# Designing a minibinder against a Thorarchaeota TPP-binding domain

The target was the thiamine pyrophosphate enzyme N-terminal TPP-binding domain-containing protein from a Thorarchaeota archaeon.

Target sequence: MNTTKFGVPGSLLKDHIGDADIPCTDEGEAMAMACGAWLAGKEPSVYMQNSGLGNCVDIITSLYKPYKIPLPKLLLSLRRKPEHHRFMGSITVKLLRLLEYPQGKVTIIEEK

Starting minibinder: GYGVIKYFMKALKYLFKVLTAEAAERLADVLEDNYPPDPDILYLLELIIEILRKILEKYRKQGDEKRAKEIENAIKRFEELKAAYKAEERRRR

Predicted starting complex, target first:
Amino acid sequence: MNTTKFGVPGSLLKDHIGDADIPCTDEGEAMAMACGAWLAGKEPSVYMQNSGLGNCVDIITSLYKPYKIPLPKLLLSLRRKPEHHRFMGSITVKLLRLLEYPQGKVTIIEEK
Amino acid sequence: GYGVIKYFMKALKYLFKVLTAEAAERLADVLEDNYPPDPDILYLLELIIEILRKILEKYRKQGDEKRAKEIENAIKRFEELKAAYKAEERRRR
Repeated sequence: MNTTKFGVPGSLLKDHIGDADIPCTDEGEAMAMACGAWLAGKEPSVYMQNSGLGNCVDIITSLYKPYKIPLPKLLLSLRRKPEHHRFMGSITVKLLRLLEYPQGKVTIIEEK
Repeated sequence: GYGVIKYFMKALKYLFKVLTAEAAERLADVLEDNYPPDPDILYLLELIIEILRKILEKYRKQGDEKRAKEIENAIKRFEELKAAYKAEERRRR
């Protein structure tokens, strides 16, 4: 398979998809590295906590959308603290819709 | 976004040791329809050409004439793209 996983390190991702192939220091870097993987002919995936999507707004609107680069598969983890997760979950869905992130490329993983 | 070059530089970080003629051609496709020209894109184009020339030298030393020719074609495309960006910049002055 030509998939490459980029992500900000965290124990949540290990439980669901194992370690990242290429760990990144922040979510923006993960998205930038995914662009490089796509250029190289691979099918990139990016994973992060759902709150990290906010760190991707600039790169999505400045690189991916203007240059018509396909957005990578996005794996978002949600934490189970009820109050925090409900608010962040609502924001995440609205932000994905506003960014016009392809619905078929987003997977949301709820952590217990 | 402002300063899109930083994101292209980070994308090149992934490509650093694996930039192929095919990846270079895909990047040229991405940059071909850029409007308006960004002065930092000219710098990116110069950097990519420099990288490709080092790769070309490697393939020539290895005697890999097929890959050397593919890289030569990619360099030619990036030189033409750079010239087009410079011509567009002059027209807007």

Every structure and outcome here was computed, and no binding was measured.

## The binder's first two helices

The first variant combined A11K, R26F and N34Y, and it was a much poorer predicted binder than the start. Originally, the binder's A11 in helix 1 sat against the target's C35. In helix 2, R26 lay along the target's W38 and L39 and hydrogen-bonded to the W38 backbone, while N34 touched the target's Y67. The variant could not be placed reliably. Lysine may have crowded the alanine's spot, and phenylalanine cannot donate arginine's hydrogen bond, but neither change was tested alone.

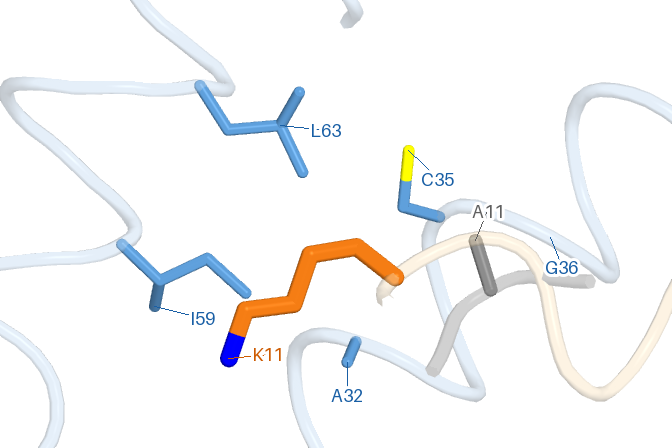
A11K beside the target's A32, C35, G36, I59 and L63, with the old side chain in gray, the new one in orange and target residues in blue. Throughout, dashed lines are the polar contacts of just the one model drawn; some don't hold up in repeat predictions, and the text doesn't count them.

Y7K, F8Y and A23I together also made a far poorer predicted binder. The binder's Y7 had rested on the target's D58 and I59, with a hydrogen bond to D58. F8 had lain against the target's L63 and Y67, and A23 had only grazed L39 and A40. No dependable binding position emerged. Losing one ring and adding a hydroxyl to its neighbor may have upset this largely hydrophobic patch.

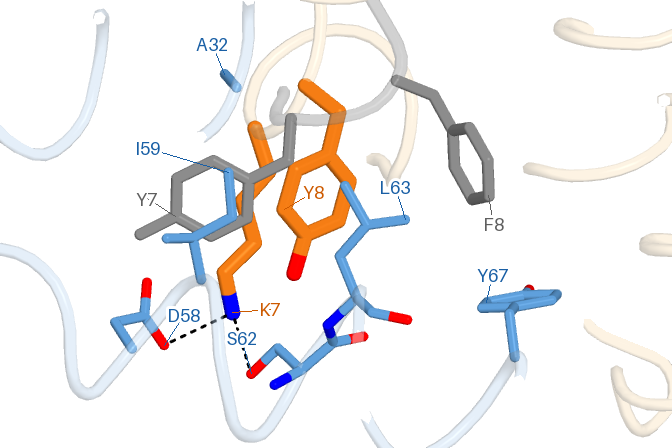
F8Y and Y7K with the target's A32, D58, I59, S62, L63 and Y67.

## Around the target's Y67

N34L, on its own, gave a poorer predicted binder. The leucine touched the target's Y67 just as the asparagine had, so the contacts do not explain the drop. A small polar side chain may suit this spot better than a greasy one.

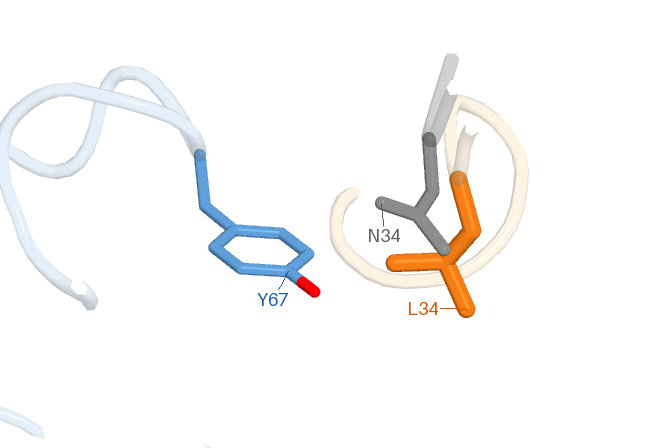
N34L next to the target's Y67.

With F8M, the design was again a poorer predicted binder. Phenylalanine had reached both L63 and Y67 on the target, whereas methionine kept only L63, and the binder's V4 lost L63 as well. The binder's N34 gained a hydrogen bond to the Y67 backbone and a contact with the target's K68, but that did not compensate. A flat, nonpolar ring probably spans this site better than a flexible chain.

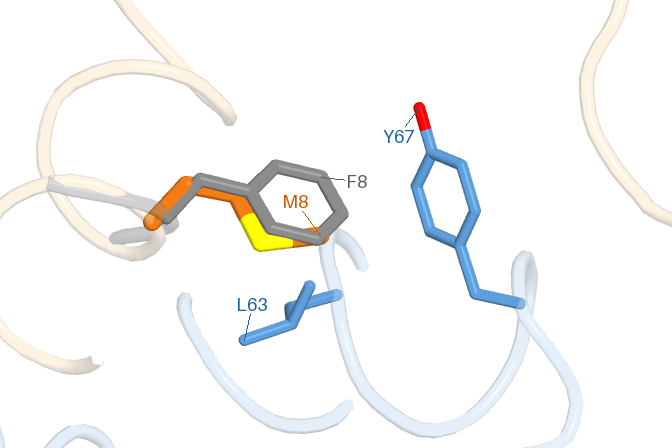
F8M with the target's L63 and Y67.

The next variant carried F8Y, A23M and L27F and proved a much poorer predicted binder. Its placement was too uncertain to read contacts from. All three mutations added bulk: at F8 by the target's L63 and Y67, and at A23 and L27, both by the target's L39. Crowding is plausible, though the culprit is unknown.

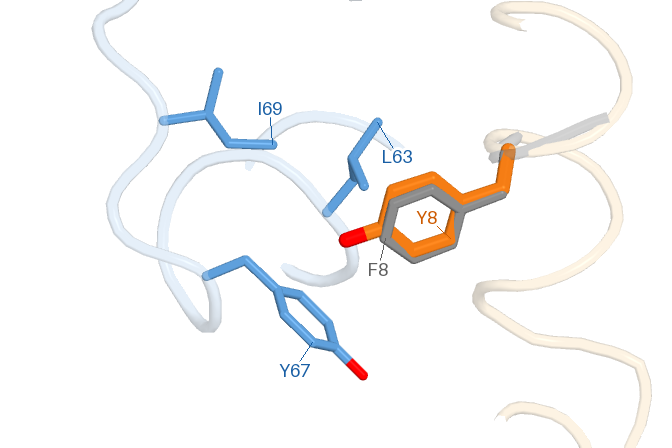
F8Y near the target's L63, Y67 and I69.

Combining K13R, R26K and L31F produced a poorer predicted binder. The binder's K13 had formed a salt bridge with the target's E29 and touched M33, but arginine held no lasting contact. K26 preserved arginine's interactions with the target's W38 and L39, and F31 met Y67 as leucine had. The visible loss was at position 13, which does not establish it as the cause.

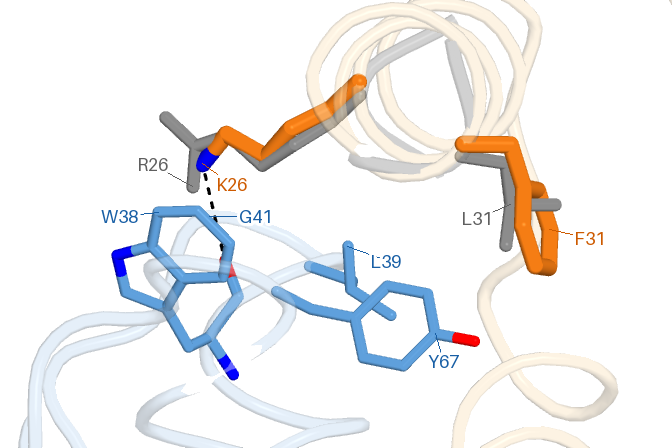
R26K and L31F with the target's W38, L39, G41 and Y67.

I41M, in helix 3, left the design about as good a predicted binder as before. Both side chains only brushed the target's Y67, and although the binder's L31 lost its contact with that tyrosine, it made little difference. Position 41 seemed peripheral enough to accept either hydrophobic residue.

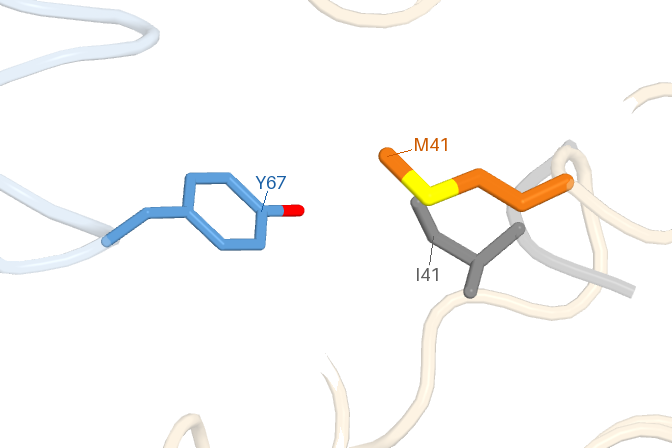
I41M near the target's Y67.

A much poorer predicted binder came from the single mutation V30H. The valine, in helix 2, had nestled among the target's W38, Y67 and I69, and with histidine there the complex could not be modelled with confidence. This hydrophobic cluster likely favors a compact, nonpolar side chain over a larger, polar ring. The starting sequence remained the best design so far.

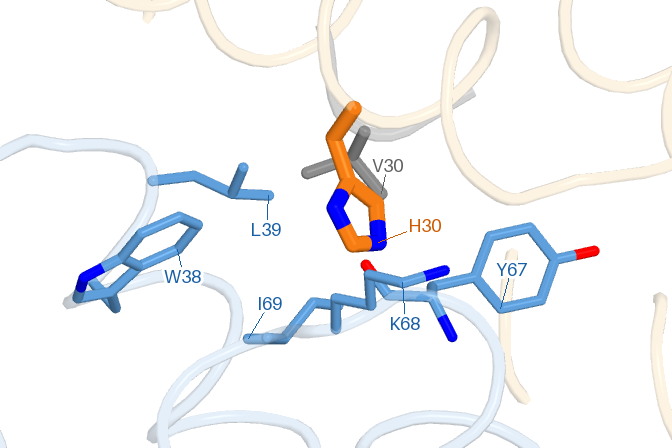
V30H, laid onto the earlier design's pose, with the target's W38, L39, Y67, K68 and I69.

## The binder's fourth helix

Y85L yielded a better predicted binder and was carried forward. Neither residue made steady contact with the target, and the only interface change was that the binder's L15 stopped touching the target's G36. That does not account for the gain. Leucine favors helices, so it may have helped the binder's own fold.

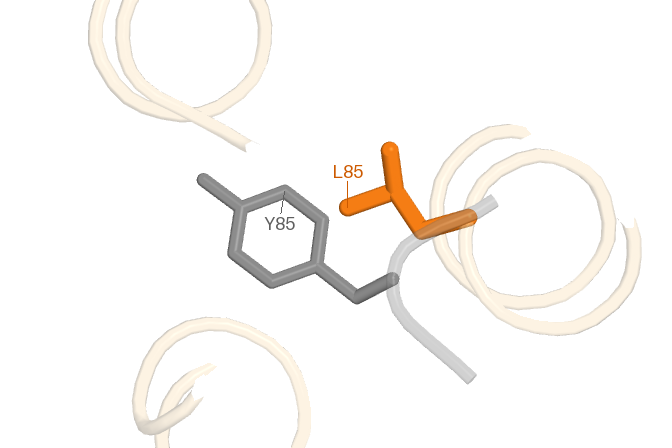
Y85L, with no target residue close enough to be drawn.

Adding N73K made a better predicted binder again, and this became the best design so far. Position 73 also stayed clear of the target before and after. Lysine is generally more comfortable in a helix than asparagine, which suggests another indirect benefit.

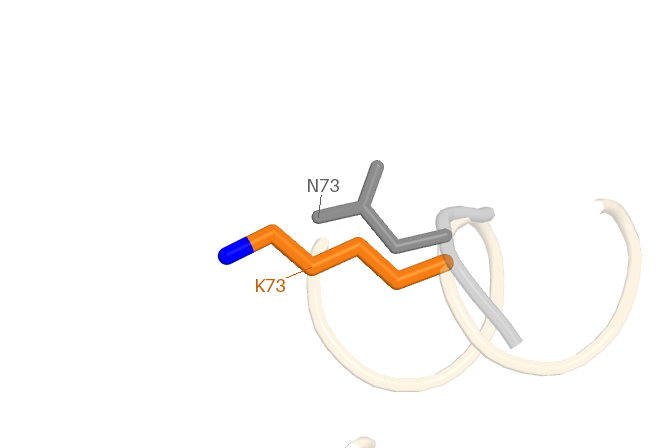
N73K, with no target residue near enough to show.

## Along the target's A32 to A40

A11T, L15W and N34W, introduced together, gave a far poorer predicted binder. T11 kept the contact with the target's C35 and added a hydrogen bond to the A32 backbone, while W15 covered L39 and A40 as leucine had. In the best design so far, N34 hydrogen-bonded to the target's Y67 backbone and touched Y67 and K68. W34 stayed against Y67 but left K68, reaching P66 and bonding to its backbone instead.

Elsewhere, the binder's Y7, V18 and A23 gained the target's S62, K42 and A40, respectively, while its V4, K10 and Y14 lost L63, A32 and G36. The larger side chains may have shifted how the binder sat. New contacts were no guarantee of a better prediction.

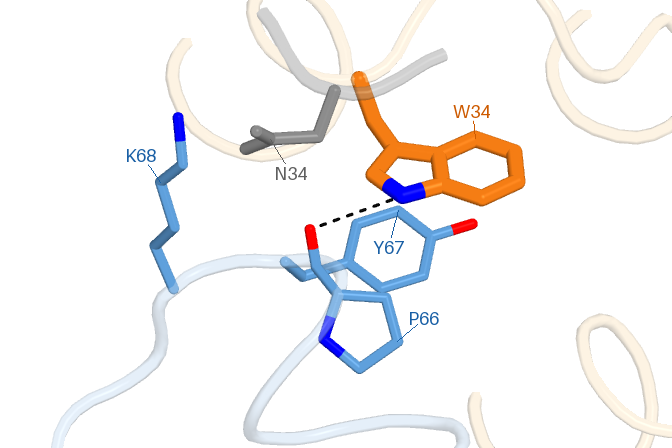
N34W with the target's P66, Y67 and K68.

The variant with F8D, A23S and R26N was a much poorer predicted binder too, and it found no reliable position on the target. Aspartate put a charge where F8 had met the target's L63 and Y67. Serine added polarity beside L39 and A40, and asparagine was perhaps too short to reach the W38 backbone as R26 had. Any of these could have contributed.

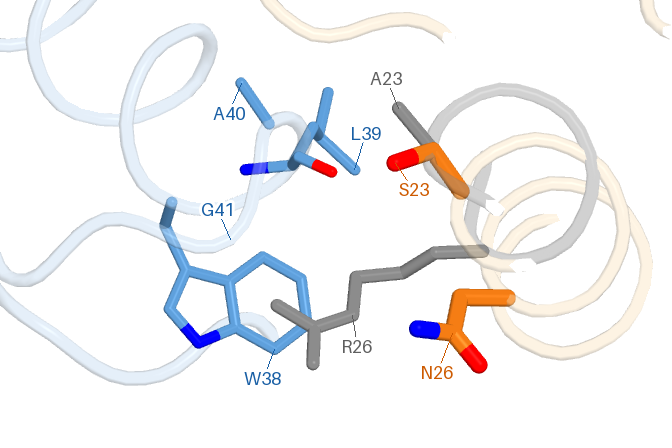
R26N and A23S, laid onto the earlier design's pose, with the target's W38, L39, A40 and G41.

K10I, R26K and A84I made a better predicted binder, and all three were kept. The binder's K10 had touched the target's A32, and isoleucine reached both A32 and M33, a sensible match for two nonpolar neighbors. K26 again retained the hydrogen bond to the target's W38 backbone and the contacts with W38 and L39. Position 84, in helix 4, had no steady contact either way.

No mutation can take the credit alone. The gain came even though the binder's Y7 lost a contact with the target's L63 and K13 lost its salt bridge to E29, so that bridge appeared dispensable here.

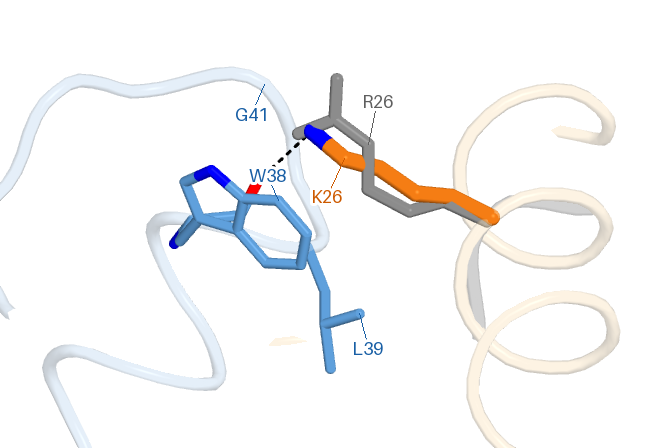
R26K beside the target's W38, L39 and G41.

## Helix 4 and helix 1

L81V resulted in a poorer predicted binder. Neither side chain at this helix 4 position engaged the target, so contacts offer no explanation. Valine is smaller and less suited to helices, and it may have supported the fold less well.

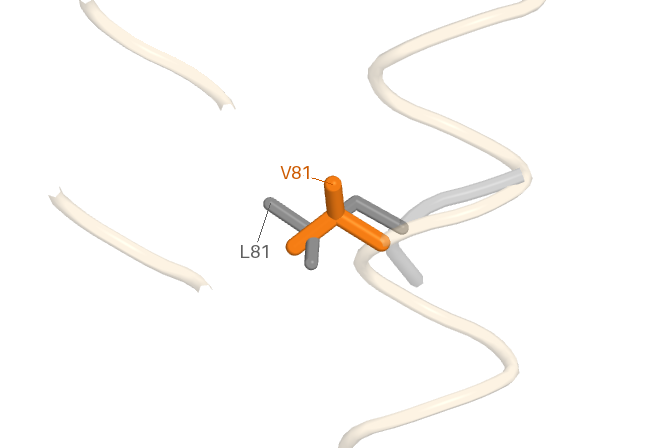
L81V, with no target residue within drawing range.

With Y7Q, A11G and L15K, the design became a far poorer predicted binder. The binder's Y7 had covered the target's A32, D58 and I59 and hydrogen-bonded to D58, while A11 met C35 and L15 met L39 and A40. The variant's placement was uncertain. Together, the mutations stripped nonpolar surface from helix 1, and glycine may also have loosened the helix.

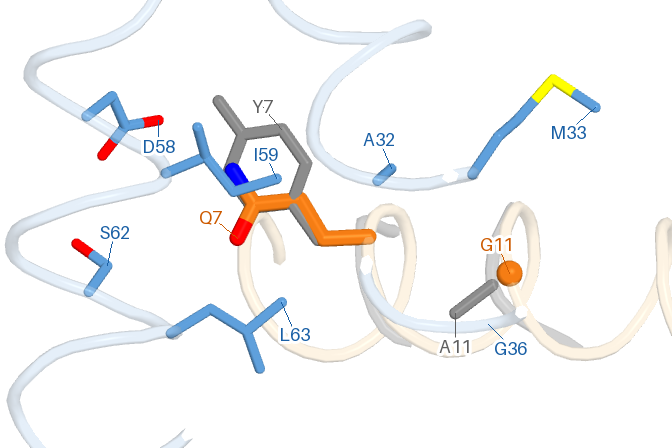
Y7Q and A11G with the target's A32, M33, G36, D58, I59, S62 and L63.

Y7F, F8H and L15R likewise gave a much poorer predicted binder, with no trustworthy model of the complex. Phenylalanine lacked the hydroxyl for bonding to the target's D58, histidine brought polarity to the L63 and Y67 site, and arginine put a charge by L39 and A40. Their separate effects could not be told apart.

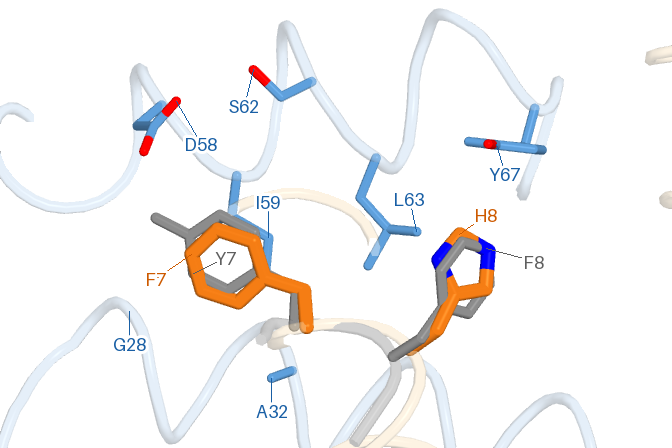
Y7F and F8H with the target's G28, A32, D58, I59, S62, L63 and Y67.

## What this target wants

The best design overall carried K10I, R26K, N73K, A84I and Y85L. It was a far better predicted binder than the start, with a confidently modelled interface.

Final minibinder: GYGVIKYFMIALKYLFKVLTAEAAEKLADVLEDNYPPDPDILYLLELIIEILRKILEKYRKQGDEKRAKEIEKAIKRFEELKAILKAEERRRR

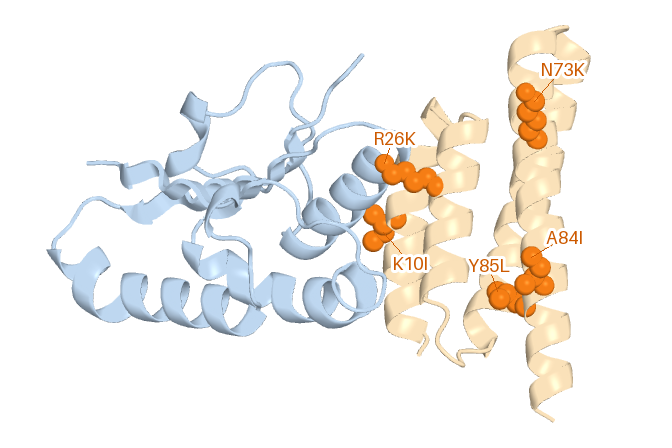
The final complex, with the target in pale blue, the binder in pale orange and the side chains that differ from the start as orange spheres.

The predictions favor a mostly hydrophobic face on helices 1 and 2. Single mutations gave the clearest evidence: a phenylalanine at binder position 8 for the target's L63 and Y67, a compact valine at 30 among W38, Y67 and I69, and asparagine over leucine at 34. In the final model, that asparagine hydrogen-bonded to the target's K68 and to the Y67 backbone.

Combined mutations suggest, less firmly, keeping tyrosine at 7 for the target's D58, alanine at 11 against C35, and leucines at 15 and 27 by L39. Isoleucine at 10 fitted beside A32 and M33, and either lysine or arginine at 26 reached the W38 backbone. The binder's Y14 was never mutated, but it lay across the target's F6, I22, M33, G36 and A37 and bonded to the T3 backbone.

The predictions argue against putting charge, polar rings or extra bulk into the snug nonpolar sites. Away from the target, they favor lysine at 73 and leucine at 81 and 85, probably because these support the binder's own structure.